# Side-chain preferences of a minibinder against a bacterial DUF4102 domain-containing protein

## The starting design and its site

The starting design was a 91-residue minibinder that laid its first strand along a strand of the target, a bacterial DUF4102 domain-containing protein, while its two helices covered the neighbouring surface. All structures and outcomes here were computed, and none comes from a binding measurement.

Target sequence, possibly a single domain: MPLSDRAIRSAKPKPKPYKISDGEGMFLLVHPNGSKYFRLKYRYAGKERTLALGVFPATTLCDVTDPAGRFSLA

Starting design: HLSNGPIVVLLLEEEEPAKPGEALPSISPEEFVRRMERIMRMMIRDTAEKHGRDPNNVRYFFRPAGAELPREVSPEEFRRILERIGREVAQ

The two are predicted to dock like this:
Amino acid sequence: MPLSDRAIRSAKPKPKPYKISDGEGMFLLVHPNGSKYFRLKYRYAGKERTLALGVFPATTLCDVTDPAGRFSLA
Amino acid sequence: HLSNGPIVVLLLEEEEPAKPGEALPSISPEEFVRRMERIMRMMIRDTAEKHGRDPNNVRYFFRPAGAELPREVSPEEFRRILERIGREVAQ
Repeated sequence: MPLSDRAIRSAKPKPKPYKISDGEGMFLLVHPNGSKYFRLKYRYAGKERTLALGVFPATTLCDVTDPAGRFSLA
Repeated sequence: HLSNGPIVVLLLEEEEPAKPGEALPSISPEEFVRRMERIMRMMIRDTAEKHGRDPNNVRYFFRPAGAELPREVSPEEFRRILERIGREVAQ
């Protein structure tokens, strides 16, 4: 089943990171801290690319100067 | 501490040599952009509602493959980046 807006909004965190796939190379990654990331894999020019889209409220100045820190899954 | 800071949209691009034999689905450039913008709008709205943020106060960042840090981009450049990626996906 393709990822719907409702499925994305309703996905709840679990103790381990997990993903929900639409079977077409698109998936939602759900982090235990509640963060959600949309991810897509595709091929271009003999390379594999992975896109990650995140949306979050900025709560520190670092969130605006170095926002990739919010994507850390370690 | 930013109690009323912007909503951040961050797009990260990673790249590695393609693995043999794997086929990934393709999607038209227009459908890719439409789907990505729909997902982004939904996530912005959800974030604004859950965290009491202004859904019109959004800052966009992009980290291209190979870059160490994301850079801030205008909403117009962010759309052009999505359009470029959509063309790449369609190939």

Backbone hydrogen bonds joined binder residues 6 to 18 to the target stretch from Ala58 back to Gly46. Helix 1 lay over target Met26, Phe38, Leu53 and Val55, and helix 2 met target Tyr42 and Tyr44. Below, residues belong to the binder unless assigned to the target. Each candidate was made from, and compared with, the best design so far, and only mutations that improved on it were kept.

## The paired strand, helix 1 and their surroundings

With leucine in place of Glu13 and valine in place of Thr47, the first candidate ranked higher, and both mutations were carried forward. In strand 1, position 13 gave up a salt bridge to target Arg49 but still lay against that residue and target Leu51, and now reached target Tyr42. In helix 1, Val47 added target Val55 to the threonine's contacts with target Phe56 and Pro57. Both sites plausibly favoured nonpolar side chains, although neither mutation was tested alone.

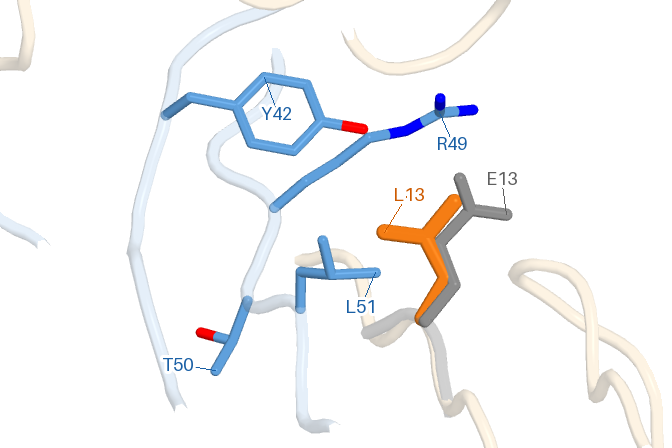
Leucine (orange) in place of Glu13 (gray), with target Tyr42, Arg49 and Leu51 in blue. Only one of the repeated predictions is pictured each time, with dashes for its possible hydrogen bonds; the text counts only contacts that most of the models share.

Leucine in place of Pro6 was predicted to be deleterious. Either residue, in the loop before strand 1, touched target Ala58 and hydrogen-bonded to its backbone. The local contacts therefore offered no explanation, though proline's rigidity may have steadied the entry to the strand.

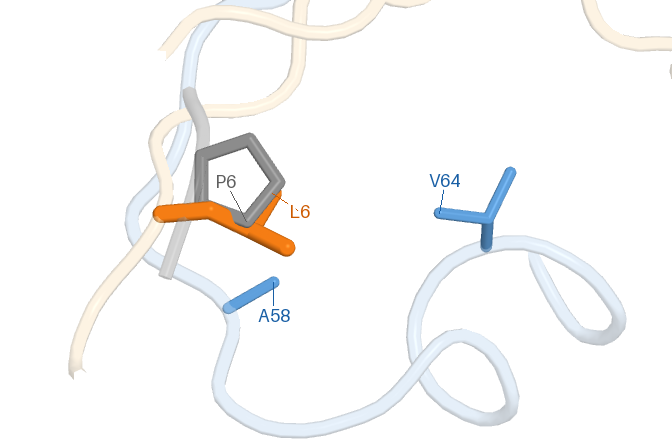
Leucine in place of Pro6, with target Ala58 and Val64.

Arginine in place of Glu31 left the ranking essentially unchanged. Neither side chain at this helix 1 position held a lasting contact with the target, which probably explains why reversing the charge mattered so little.

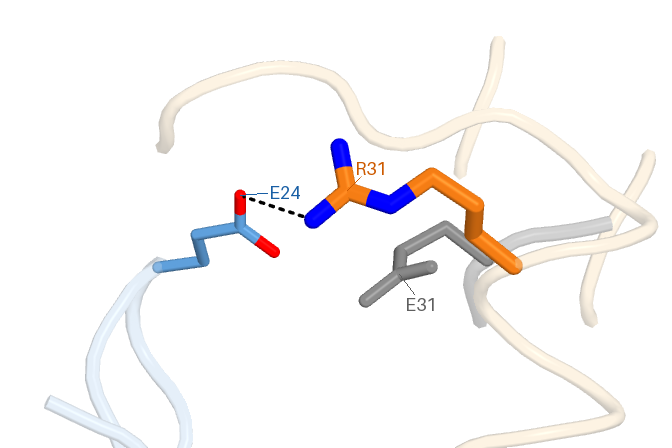
Arginine in place of Glu31, with target Glu24.

A candidate with arginine in place of Leu12, leucine in place of Lys50 and methionine in place of Phe61 ranked lower. Arg12 kept its backbone pairing and touched target Phe71. Leu50, in helix 1, touched target Gly34 but could not replace the lysine's hydrogen bond to the backbone of target Arg9. In strand 2, Met61 exchanged target Leu61 and Val64 for target Pro67. The loss could not be assigned to any one mutation.

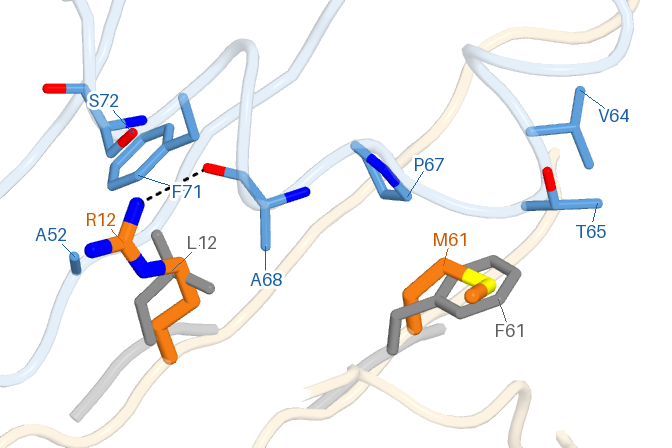
Arginine in place of Leu12 and methionine in place of Phe61, with target Val64, Pro67 and Phe71.

Glutamate in place of Leu12, arginine in place of Glu31 and lysine in place of Arg35 together gave a predicted gain, and this candidate became the best design so far. Glu12 added a salt bridge to target Arg70 and contact with target Phe71. Arg31 now paired with target Glu24, while Lys35, still against target Met26, formed salt bridges to target Asp22 and Glu24. Complementary charge was the likely cause. Since Arg31 had been neutral alone, any contribution from it apparently depended on the accompanying mutations.

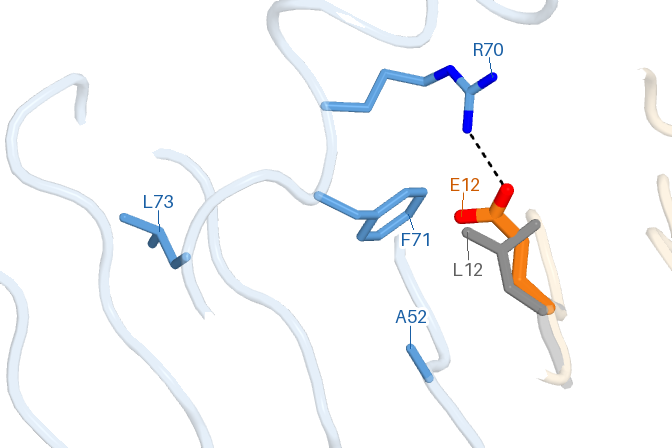
Glutamate in place of Leu12, with target Ala52, Arg70 and Phe71.

The candidate carrying tyrosine in place of Val8, phenylalanine in place of Val9 and histidine in place of Lys35 was expected to be a much weaker binder. Tyr8 kept its backbone hydrogen bond but lost the valine's packing against target Phe56, Ala58 and Val64. Phe9 gained target Leu53, whereas His35 lost the salt bridges to target Asp22 and Glu24. Aromatic bulk on the strand, the mostly uncharged histidine, or both could have been responsible.

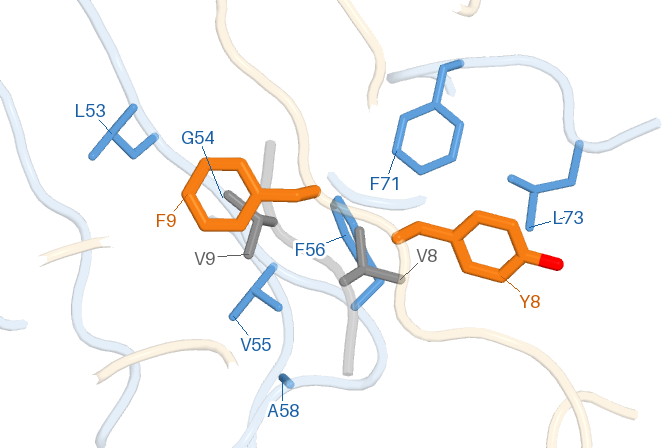
Tyrosine in place of Val8 and phenylalanine in place of Val9, with target Leu53, Val55 and Phe56.

## The flanking loops and neighbouring positions

Tyrosine in place of Gly5, histidine in place of Phe61 and glutamate in place of Gln91 produced a predicted loss. Where glycine had only grazed target Ala58, Tyr5 spread over target Ala58 to Thr60, and the terminal residue stayed against target Tyr44. His61 replaced packing against target Leu61 and Val64 with a hydrogen bond to the latter's backbone and contact with target Pro67. Glu12 also lost its salt bridge, so the new contacts may have been worth less than those surrendered.

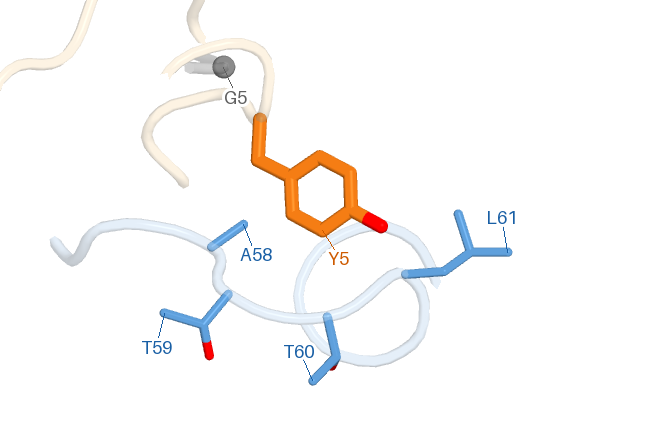
Tyrosine in place of Gly5, with target Ala58, Thr59 and Thr60.

Lysine in place of Glu22, combined with leucine in place of Pro70, was predicted to be neutral. Position 22 lost a hydrogen bond to target Arg43 and traded one like-charged neighbour, target Glu48, for another, target Lys41. Position 70 shifted from target Val64 to target Pro67 and Ala68. Overall, these loops seemed to exchange contacts of similar value.

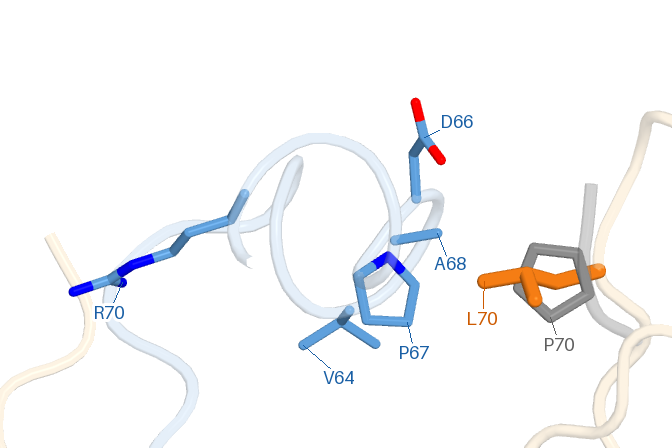
Leucine in place of Pro70, with target Val64, Pro67 and Ala68.

With threonine in place of Asn4, arginine in place of Met42 and methionine in place of Phe61, the design ranked lower. Position 4 remained free of stable target contacts. In helix 1, Met42 had rested on target Ser4, Asp5 and Ile8; arginine formed a salt bridge with that aspartate but brought its charge close to target Arg9. Met61 kept target Val64 and swapped target Leu61 for target Thr65. Replacing Phe61 again coincided with a loss, though never as an isolated mutation.

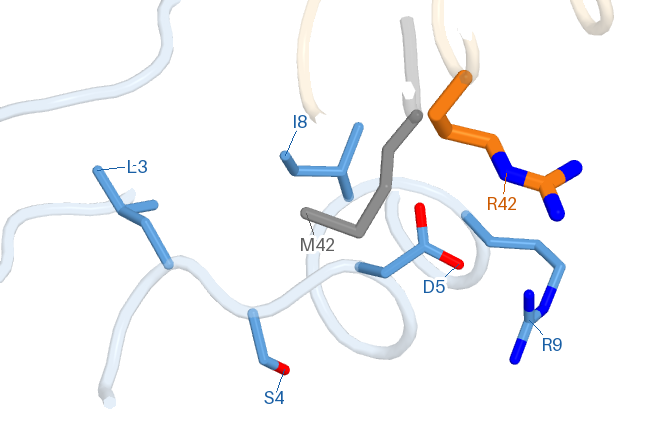
Arginine in place of Met42, with target Asp5, Ile8 and Arg9.

Methionine in place of Leu13 and glutamine in place of Pro25 made no clear difference to the ranking. Methionine met the same target residues as leucine, Tyr42, Arg49 and Leu51, suggesting that either nonpolar chain could serve. In the loop, Gln25 kept target Glu24 but no longer touched target Gly25.

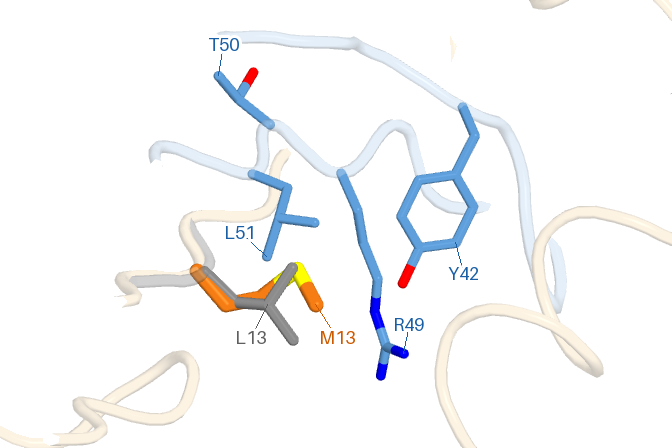
Methionine in place of Leu13, with target Tyr42, Arg49 and Leu51.

## The target's sheet face and amino-terminal region

A candidate with valine in place of Pro6, phenylalanine in place of Leu11 and glutamate in place of Arg45 ranked far lower. Val6 preserved the backbone bond to target Ala58, and position 45 in helix 1 stayed at the margin of the interface. Phe11 touched target Leu51 and Leu53 as leucine had, but Val9 lost target Val55, and Leu13 lost target Tyr42 and Arg49. The larger ring may have displaced its strand neighbours, although the other mutations could have contributed.

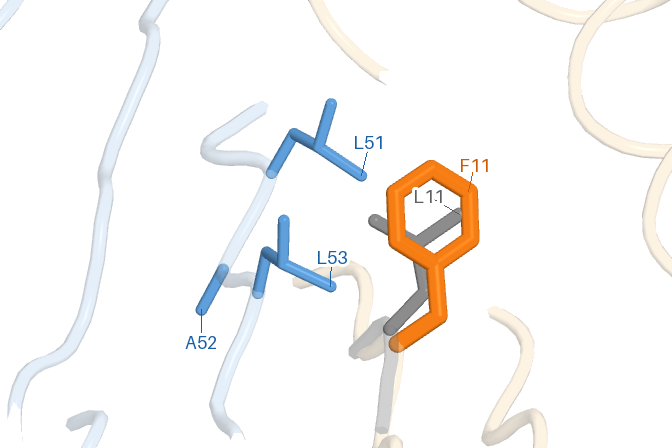
Phenylalanine in place of Leu11, with target Leu51 and Leu53.

Aspartate in place of Lys50 was predicted to be deleterious. The lysine had sat near the like charge of target Lys36, yet it also donated a hydrogen bond to the backbone of target Arg9. The short aspartate made no persistent contact, so losing that bond apparently outweighed any relief from repulsion.

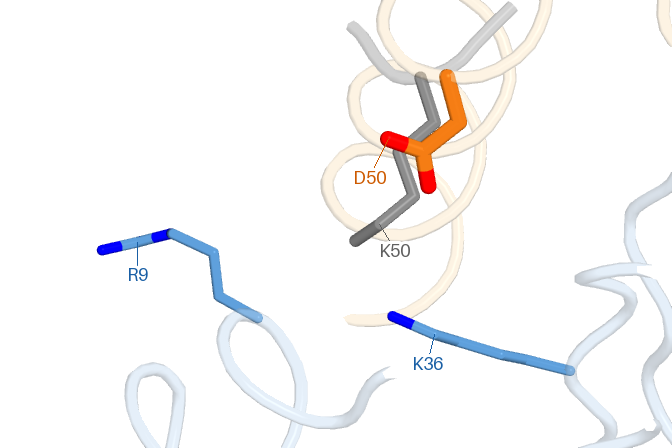
Aspartate in place of Lys50, with target Arg9 and Lys36.

With alanine in place of Ile39, the design was expected to be a stronger binder, and the mutation was kept. This helix 1 position lost target Leu3 but still touched target Phe38. Around it, Met36 gained target Met26 and Leu51, and Met42 took over target Leu3. The smaller side chain probably let the helix settle so that its flexible methionines packed more fully.

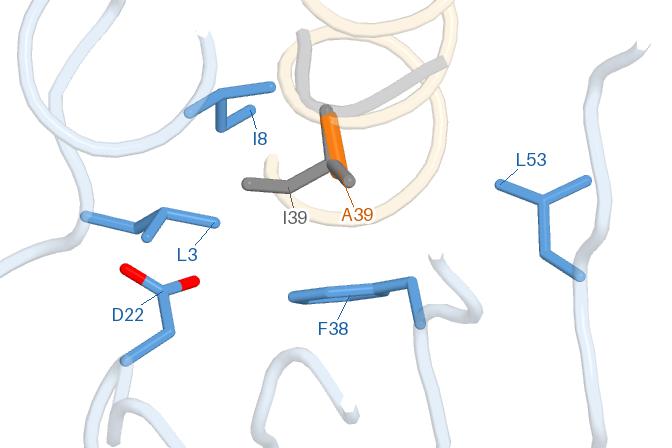
Alanine in place of Ile39, with target Leu3, Ile8 and Phe38.

## The loop between strand 1 and helix 1

Isoleucine in place of Pro20, methionine in place of Ile27 and methionine in place of Phe78 gave a predicted loss. Met27 added target Met26 to an existing contact with target Glu24. Position 20 lost its glancing contact with target Arg43, as did position 78, in helix 2, with target Leu53. Val8 and Leu10 also shed contacts, which suggested an indirect disturbance of the strand.

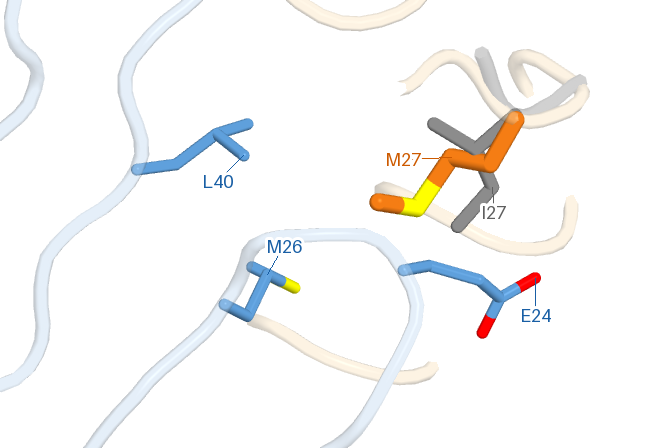
Methionine in place of Ile27, with target Glu24 and Met26.

The combination of glutamate in place of Ala18, histidine in place of Ser26 and phenylalanine in place of Arg63 ranked about level with the best design so far. Glu18 gained a salt bridge to target Arg43 but lost the backbone bond to target Gly46 and contact with target Lys47. Position 26 remained peripheral, and position 63 in strand 2 left target Pro67. These changes may have cancelled.

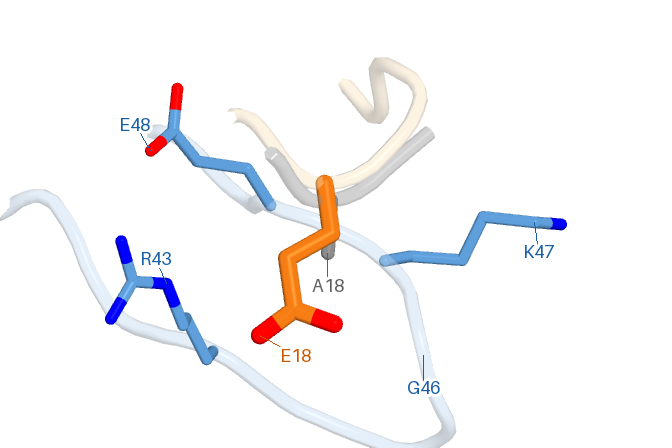
Glutamate in place of Ala18, with target Arg43, Gly46 and Lys47.

Glutamate in place of Pro20 was predicted to be neutral. Like the proline, it only brushed target Arg43, and the opposite charges formed no salt bridge.

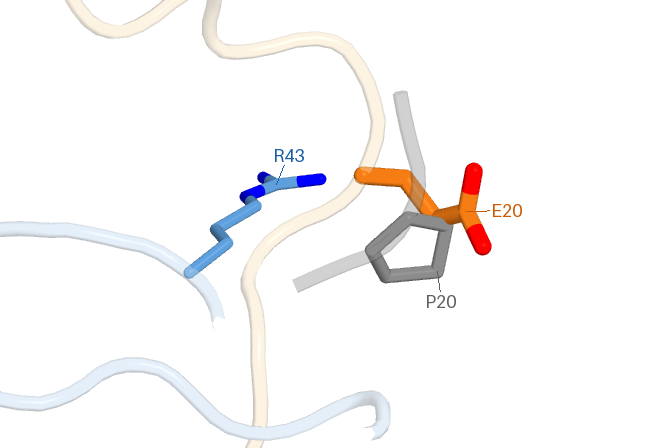
Glutamate in place of Pro20, with target Arg43.

## The centre of strand 1

Isoleucine in place of Leu11 and leucine in place of Val89 brought a large predicted loss. Ile11 still met target Leu51 and Leu53, while Leu89 in helix 2 kept target Tyr42 but lost target Leu40. Nearby, Glu12 parted from target Phe71, and Leu13 from target Tyr42 and Arg49. As both mutations preserved nonpolar character, shape seemed to matter at one or both sites.

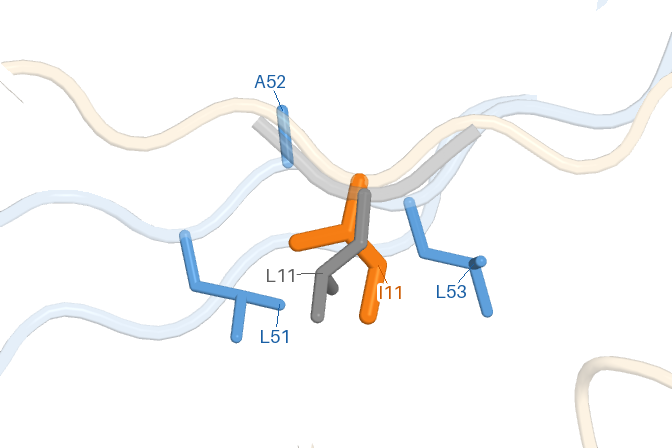
Isoleucine in place of Leu11, with target Leu51 and Leu53.

A candidate with arginine in place of Val9, arginine in place of Leu11 and tyrosine in place of Leu69 was expected to be a far weaker binder. Tyr69 kept the loop's contact with target Thr65, but the strand slipped out of register. Backbone bonds to target Phe56, Gly54 and Ala52 now came from positions 7, 9 and 11 instead of 8, 10 and 12. The arginines abandoned target Val55, Leu51 and Leu53, and Arg11 ended up near target Arg39. That nonpolar surface presumably could not accommodate their charges.

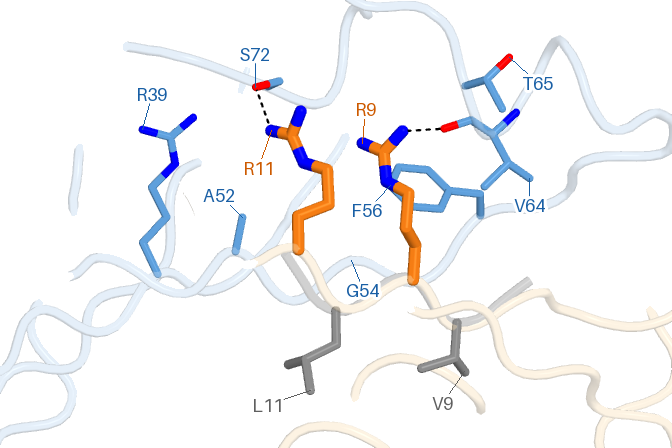
Arginines in place of Val9 and Leu11, the old binder laid onto the new pose, with target Arg39, Ala52, Gly54 and Phe56.

## The interface as a whole

The best design overall was the candidate that introduced Ala39, which also carried Glu12, Leu13, Arg31, Lys35 and Val47. It ranked far higher than the starting design, and its interface was predicted with confidence.

Final design: HLSNGPIVVLLELEEEPAKPGEALPSISPERFVRKMERAMRMMIRDVAEKHGRDPNNVRYFFRPAGAELPREVSPEEFRRILERIGREVAQ

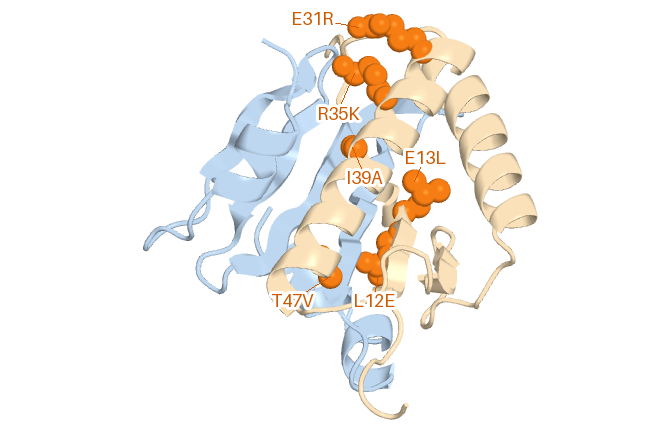
The final complex, with the target pale blue, the binder pale orange and side chains that differ from the start as orange spheres.

The predictions favoured a strand paired in register with the target, presenting Val8, Val9 and Leu11 to the nonpolar surface from target Leu51 to Phe56, with leucine or methionine at position 13 beside target Tyr42. Every candidate that altered position 8, 9 or 11 ranked far lower, although each carried several mutations. On helix 1, the preferred arrangement was a small residue at 39 among the methionines, valine at 47 and a hydrogen-bonding lysine at 50. Arg31 and Lys35, facing the acidic patch of target Asp22 and Glu24, were favoured as a group with Glu12, whose salt bridge to target Arg70 did not persist in the final model.

The predictions argued against charged, aromatic or differently branched replacements for the strand's central valines and Leu11, against aspartate at 50 and leucine at 6, and more tentatively against replacing Phe61. New loop contacts brought no evident benefit, and were best judged by what the rest of the interface gave up for them.